# A helical minibinder against a NadR/Ttd14 AAA domain-containing protein

Target, from a Crocinitomicaceae bacterium: MSKKLRIVFSGIENSGKTTLAKAVAAELGYEFIEEQCRYNKDVIKGIETATTLKSIHLLQESMVSESMQHAVNGVVCDTAHMELRMWSRVKFGHDIEIEPEENIDQIFLCQTIEKFEEDPLRQLPDYLDRVEYEKSFTEFLDSESVSYTILPAADLDERKKTVIDRVKRILNG

Starting binder: MMKLTRESLRKLLENLEKFFSGGSEEEYLRLLRVQAAALFEIRKKNPDLSDEEKILIHEELEEIVEEIYEIKKKEKEKNQ

Modelled complex:
């Protein structure tokens, strides 16, 4: 039986989500789909609009669809529609129009990793801002009845084991 | 590997078009999907591409995917 899963990793920067997502994809033999906003020139310049975010969503979903046709085992995505929707709400005050045809099997929400470098005073305001945003994002997901599994701050190997165990339970059940 | 430019990418997409002889919208959608898949494959197989080259591929992909979306959207509107 070859059930192909779409696993999504969510979290803000410094949550370790991208590193974890790549490690999980490698271990499961899943194709990894990176966050697409980084290649959009308007995002890079900081002049993106809600229409920009909708275009990124369409591209991300096209990549998932294409990968699902060719992937042997499944797909791991670094973010999905909920990040783009939260982005639009925060920056533009309104949601983007997205078709409700997402087929996501599991969302893992990576909590912010507390880490202070050599200058903790410089890092502290950024950490508190990230925690506040993470709380708002979690509240957004709850208000939209989006199902997710929280991954607390932990080292990479511990988080990876937790994710792999959960994916295997999904595949068996 | 040769440096990717907007011109070389467009020549690649034009070359793929030669394998599609239909005049139907269905054949055009199939072509667009093959073109998108080719661009995805180039990015996947060439991790050493520069950021500029990756952005060029992304721009072409956005155009293709938006075209597919608009065609499908117009089909839905005709059927309502």
């Amino acid at each position: 039986m070859s059930k192909k899963l779409r696993i999504v990793f969510s979290g803000i920067e410094n949550s370790g989500k991208t590193t974890l997502a790549k490690a999980v994809a490698a271990e499961l033999g899943y194709e990894f789909i990176e966050e697409q906003c980084r290649y959009n020139k308007d995002v890079i310049k900081g002049i993106e609009t809600a229409t920009t975010l909708k275009s990124i969503h369409l591209l991300q979903e096209s990549m998932v669809s294409e990968s699902m046709q060719h992937a042997v085992n499944g797909v791991v995505c670094d973010t999905a529609h909920m990040e783009l929707r939260m982005w639009s709400r925060v920056k533009f005050g309104h949601d983007i129009e997205i078709e409700p045809e997402e087929n996501i099997d599991q969302i893992f929400l990576c909590q912010t990793i507390e880490k202070f470098e050599e200058d903790p005073l410089r890092q502290l305001p950024d950490y508190l801002d990230r925690v506040e945003y993470e709380k708002s994002f979690t509240e957004f997901l709850d208000s939209e009845s989006v199902s997710y599994t929280i991954l607390p701050a932990a080292d990479l190997d511990e988080r990876k084991k937790t994710v792999i165990d959960r994916v295997k339970r999904i595949l068996n059940g | 590997m040769m440096k990717l430019t907007r011109e070389s990418l467009r020549k690649l997409l034009e070359n793929l078009e030669k394998f599609f002889s239909g005049g139907s919208e269905e054949e055009y959608l199939r072509l667009l999907r093959v073109q998108a898949a080719a661009l995805f494959e180039i990015r996947k197989k060439n991790p050493d591409l520069s950021d500029e080259e990756k952005i060029l591929i992304h721009e072409e992909l956005e155009e293709i995917v938006e075209e597919i979306y608009e065609i499908k959207k117009k089909e839905k509107e005709k059927n309502q």

The binder's second and third helices face a largely helical site on the target. There, Leu58, Leu59 and Met63 offer nonpolar surface, with Tyr39 and the charged Glu31, Glu34 and Lys41 among the surrounding residues. All structures and binding effects described here are computed, not measured in a laboratory.

## Step 1: p.Ala37Glu and p.Ile55Trp

Binder Ala37 grazes target Glu66, and Ile55 rests on target Tyr39 and Ile44. When both changes are applied, predicted binding weakens sharply. No reliable pose emerges. Repulsion between the glutamates or the tryptophan's bulk could be responsible.

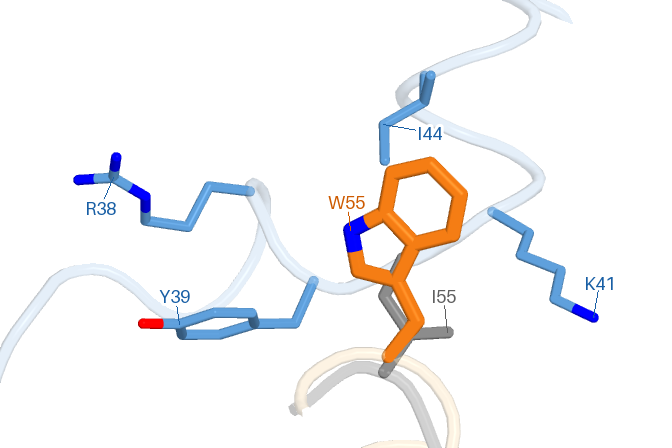
Here p.Ile55Trp appears near target Tyr39, Lys41 and Ile44, with the old side chain gray, the new one orange and target residues blue. In every panel, a dashed line is a polar contact in that particular model; the description keeps to bonds found in a majority of the models.

## Step 2: p.Ala37Asn, p.Phe40Leu, p.Lys54Gln and p.Leu61Ile

Besides Ala37, these replace binder Phe40, lying across target Leu59, Ser62, Met63 and Glu66; Lys54, on target Tyr39; and Leu61, on target Leu59. They likely make a much looser binder. The model finds no dependable pose; losing the broad aromatic ring is one possible cause.

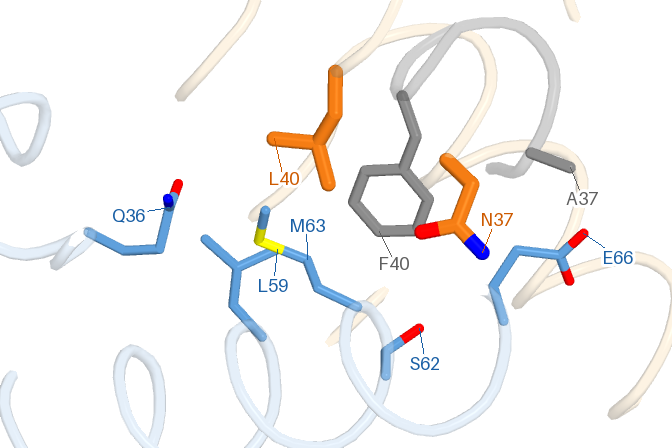
The changes p.Phe40Leu and p.Ala37Asn, near target Leu59, Met63 and Glu66.

## Step 3: p.His58Trp

Binder His58 nestles among target Gln36, Tyr39 and Leu59. For tryptophan, the computed verdict is unfavorable. The pose becomes uncertain, perhaps because the double ring is too large.

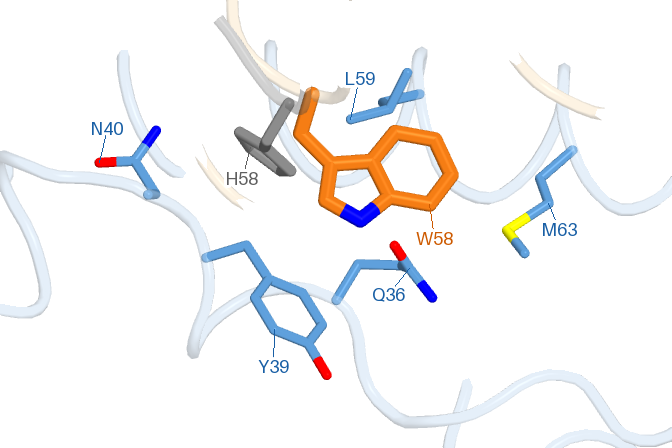
The change p.His58Trp, among target Gln36, Tyr39 and Leu59.

## Step 4: p.Glu62Leu

Binder Glu62 hydrogen-bonds to target Asn40. Leucine seems to help predicted binding greatly, and is kept. It settles against target Ser55 and Leu59, while binder His58 takes over the bond to Asn40. Binder Arg43 and Lys54 gain salt bridges to target Glu34, though Arg43 releases target Gln36. A hydrocarbon probably suits the surface beside Leu59 better than a carboxylate, which is costly to strip of water.

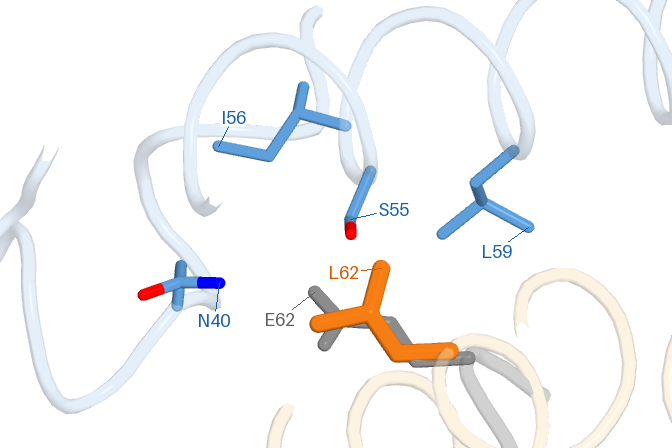
The change p.Glu62Leu, beside target Asn40, Ser55 and Leu59.

## Step 5: p.Ile55Trp and p.Leu62Ser

Binder Ile55 now touches target Tyr39 and Lys41, and Leu62 covers target Ser55 and Leu59. With both replaced, modelled binding weakens. Tryptophan additionally reaches target Ile44, but serine hardly meets its neighbours. Lost nonpolar cover at 62 is a plausible, unisolated cause.

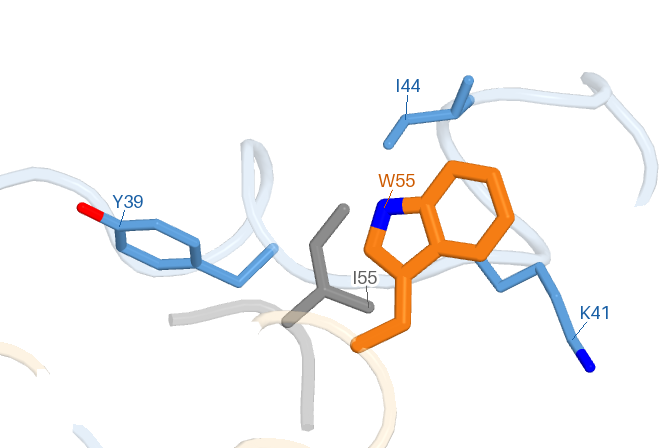
The change p.Ile55Trp, beside target Tyr39, Lys41 and Ile44.

## Step 6: p.Arg43Thr

Binder Arg43 forms a salt bridge with target Glu34. Threonine likely makes the binder far looser than the best design so far. No convincing pose remains. The lost bridge may matter, but so may threonine's branching near the backbone, which suits helices poorly.

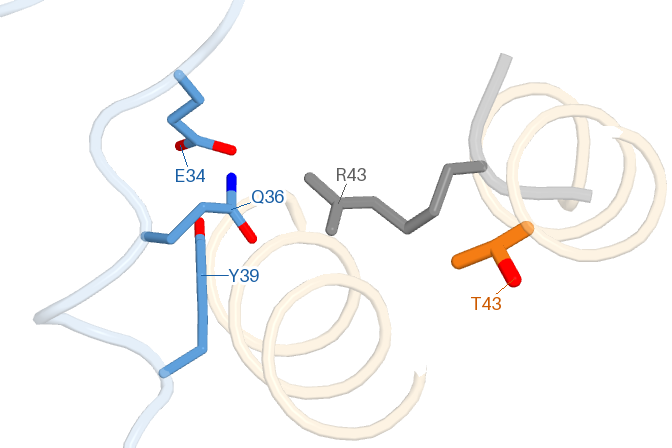
The change p.Arg43Thr, laid onto the earlier pose near target Glu34 and Gln36.

## Step 7: p.Leu62Ile and p.Glu63Lys

Binder Leu62 sits on target Ser55 and Leu59; Glu63 has no lasting partner on the target. The predicted verdict is favorable, and both changes carry forward. Isoleucine keeps the same partners, Lys63 gains none, and binder Lys54 loses its bridge to target Glu34, so the contacts do not explain the gain.

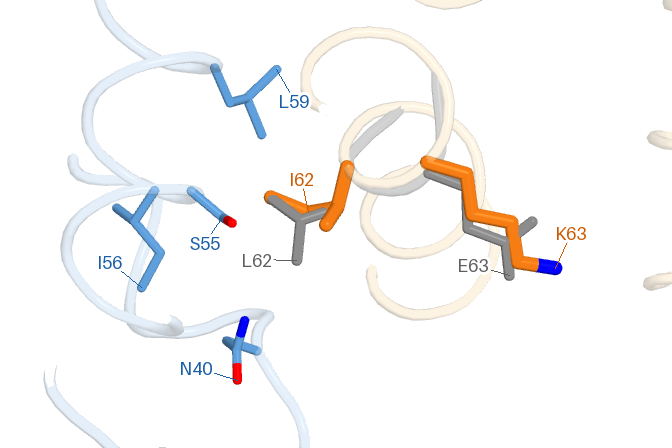
The changes p.Leu62Ile and p.Glu63Lys, with target Ser55 and Leu59.

## Step 8: p.Phe40Arg, p.Ile55Lys, p.His58Glu and p.Ile62Glu

Binder Phe40, His58 and Ile62 all meet target Leu59, while Ile55 meets target Tyr39 and Ile44. The changes seem to hurt predicted binding severely. No trustworthy pose is found, plausibly because charges now face nonpolar surface.

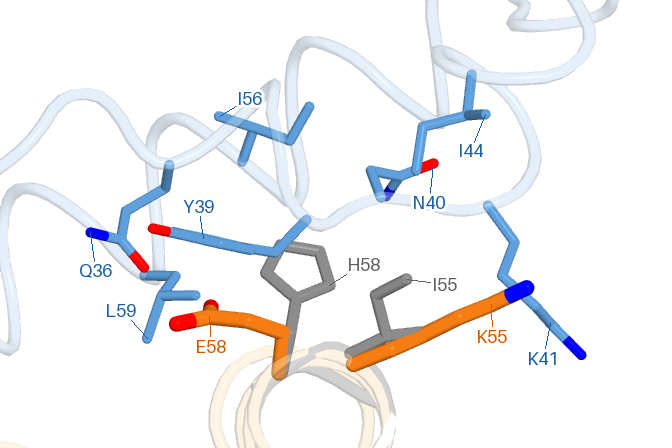
The changes p.His58Glu and p.Ile55Lys, laid onto the earlier pose near target Tyr39, Lys41 and Leu59.

## Step 9: p.Arg6Gln and p.Glu66Asn

Binder Arg6 lies near the similarly charged target Lys41, and Glu66 hydrogen-bonds to target Ser55. After these changes, predicted binding stays about level, and neither is adopted. Gln6 makes no steady contact and Asn66 preserves the bond, suggesting that neither charge matters much.

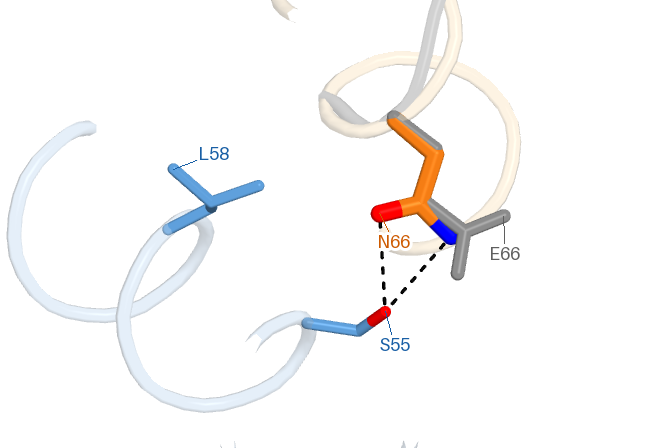
The change p.Glu66Asn, near target Ser55 and Leu58.

## Step 10: p.Ile55Val

Binder Ile55 leans on target Tyr39 and Ile44. Valine likely leaves the binder neither tighter nor looser, so isoleucine stays. The shorter side chain touches only Tyr39, implying that the Ile44 contact contributes little.

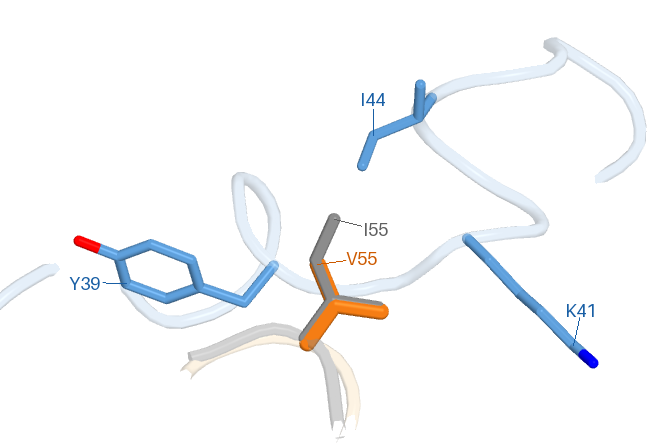
The change p.Ile55Val, near target Tyr39 and Ile44.

## Step 11: p.His58Tyr

Binder His58 hydrogen-bonds to target Asn40 and touches Gln36, Tyr39 and Leu59. For tyrosine, the modelled verdict is unfavorable. It bonds to target Glu34 and reaches Met63 but abandons Asn40, while binder Ile62 leaves target Ser55 and Tyr69 loses its bond to target Lys54. As with tryptophan, a larger ring may fit poorly despite any new contacts.

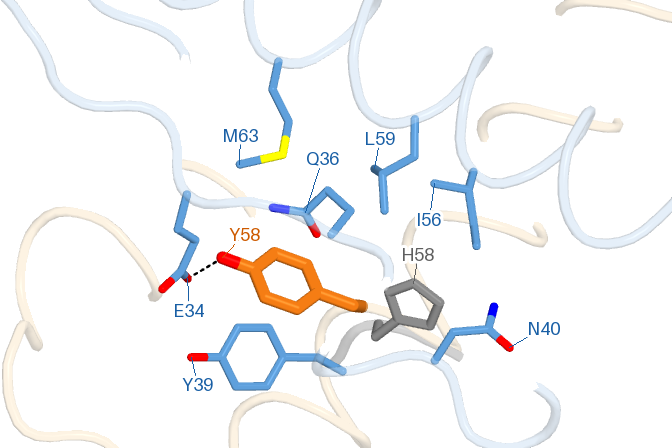
The change p.His58Tyr, among target Glu34, Tyr39, Asn40 and Met63.

## Step 12: p.Asp51Leu, p.Glu59Asp, p.Ile62Met and p.Tyr69Trp

Binder Asp51 brushes target Tyr39, Glu59 pairs with target Lys41, Ile62 covers target Ser55 and Leu59, and Tyr69 bonds to target Lys54. The set seems to hurt predicted binding. Leu51 rests on Tyr39 and Met62 adds target Ile56, but the shorter Asp59 loses the salt bridge and Trp69 the hydrogen bond. Those losses may outweigh the added packing.

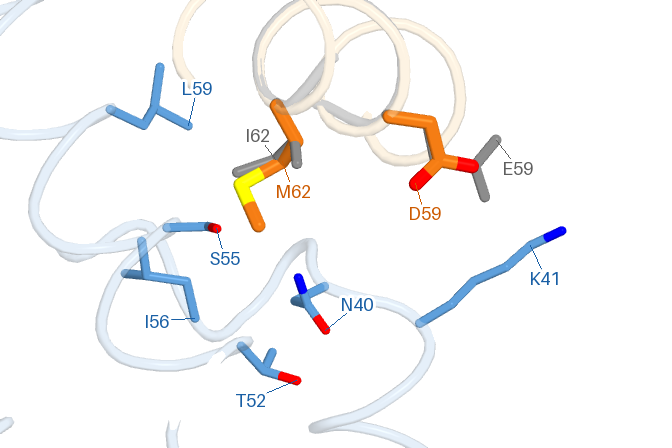
The changes p.Ile62Met and p.Glu59Asp, near target Lys41, Ile56 and Leu59.

## Step 13: p.Leu61Met and p.Glu66Met

Binder Leu61 touches target Leu59, and Glu66 bonds to target Ser55. With both methionines, predicted binding is roughly unchanged, and neither is retained. Met61 extends to target Met63, Met66 touches Ser55 without bonding, and binder Phe40 slips off target Leu59 and Ser62. Gains and losses may cancel.

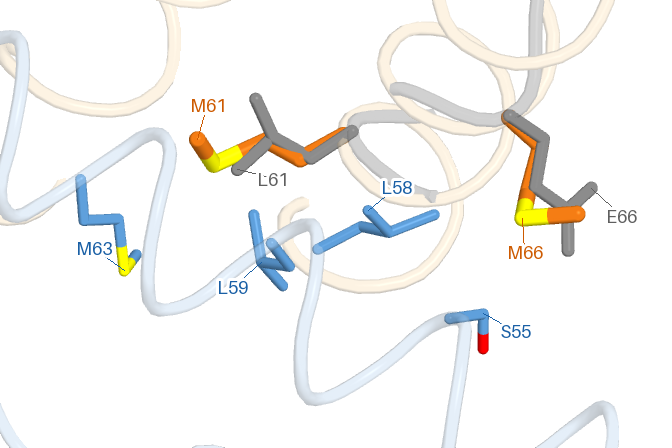
The changes p.Glu66Met and p.Leu61Met, near target Ser55, Leu59 and Met63.

## Step 14: p.Tyr69Leu

Binder Tyr69 lies along target Lys54 and Leu58, hydrogen-bonding to the lysine. Leucine likely makes a looser binder. It keeps only Leu58, suggesting that tyrosine's reach and hydroxyl are useful here.

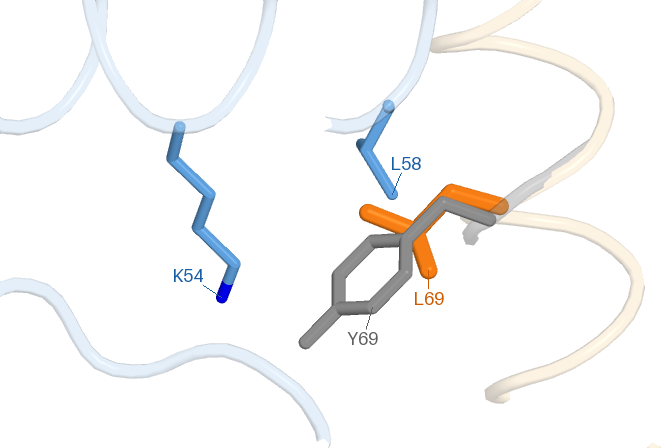
The change p.Tyr69Leu, beside target Lys54 and Leu58.

## Step 15: p.Tyr28Arg, p.Arg43Leu, p.Ile55Val and p.Leu61Ala

Binder Tyr28 has no steady target contact, Arg43 bonds to target Glu34 and Gln36, Ile55 touches target Tyr39 and Ile44, and Leu61 touches target Leu59. The computed verdict is favorable, and all four changes are kept.

Arg28 stays clear of the target, Leu43 skims target Met63, Val55 holds Tyr39, and Ala61 still meets Leu59. Binder Lys54 regains its bridge to Glu34, while Ala37 and Asp51 settle on target Glu66 and Tyr39, respectively. No single change can be credited. Arg43 is dispensable in this setting, perhaps because Lys54 substitutes for it and leucine suits a helix better than threonine does.

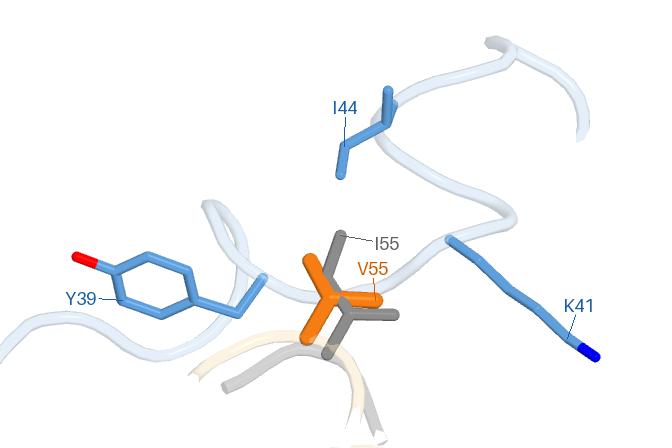
The change p.Ile55Val, with target Tyr39, Lys41 and Ile44.

## Step 16: p.Val55Ile

Binder Val55 touches target Tyr39. Restoring isoleucine seems not to matter for predicted binding, so valine remains. Isoleucine adds target Lys41 and Ile44, again suggesting that extra reach here is worth little.

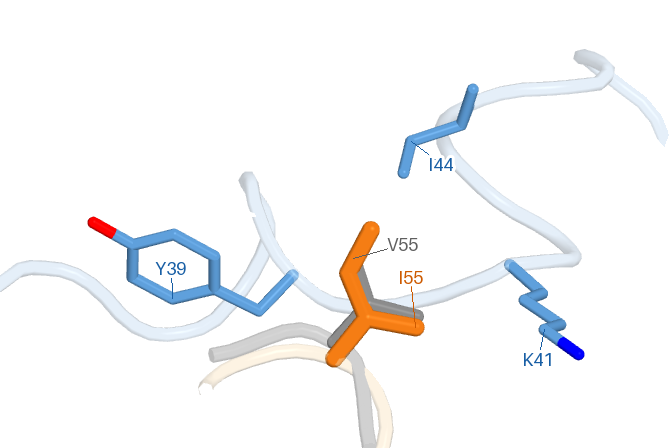
The change p.Val55Ile, near target Tyr39, Lys41 and Ile44.

## Step 17: p.Phe40Arg, p.His58Glu, p.Ile62Glu and p.Tyr69Trp

Binder Phe40, His58 and Ile62 surround target Leu59, and Tyr69 engages target Lys54 and Leu58. When these changes are applied, predicted binding falls steeply. No credible pose survives. Charge around Leu59 is again a likely cause, though no change is isolated.

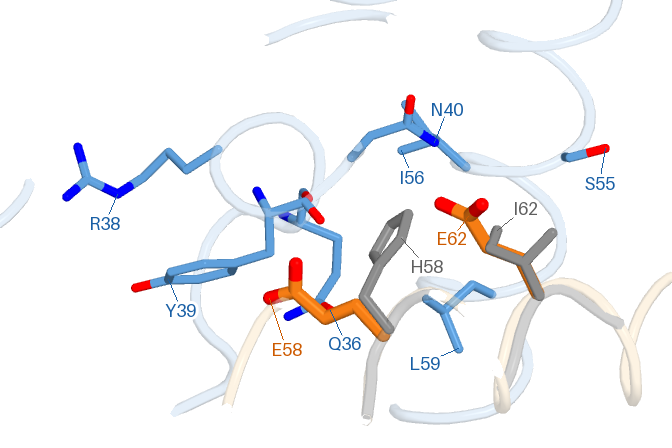
The changes p.His58Glu and p.Ile62Glu, laid onto the earlier pose near target Asn40, Ser55 and Leu59.

## The resulting design

The best design overall comes from step 15 and combines p.Tyr28Arg, p.Arg43Leu, p.Ile55Val, p.Leu61Ala, p.Glu62Ile and p.Glu63Lys. Its interface is modelled with confidence, and it is predicted to bind far better than the starting binder.

Final binder: MMKLTRESLRKLLENLEKFFSGGSEEERLRLLRVQAAALFEILKKNPDLSDEEKVLIHEEAIKIVEEIYEIKKKEKEKNQ

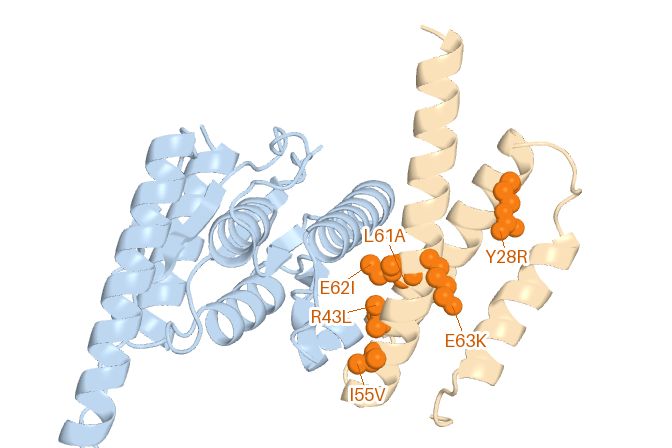
The final complex, with the target pale blue, the binder pale orange and side chains that differ from the start as orange spheres.

## What this target wants

The predictions favor uncharged cover around target Leu59, supplied by binder Phe40, His58, Ala61, Ile62 and Val65. The clearest preference is for a branched hydrocarbon, leucine or isoleucine, at binder position 62. Histidine suits 58, where it also bonds to target Asn40, and tyrosine suits 69, against target Lys54 and Leu58. Valine and isoleucine serve equally at 55, beside target Tyr39.

Around this core, binder Lys44, Lys54 and Glu59 pair with target Glu31, Glu34 and Lys41, respectively, although none is tested alone. The predictions disfavor larger rings at binder position 58, leucine at 69, threonine at 43, and combinations that place charges at 40, 58 and 62.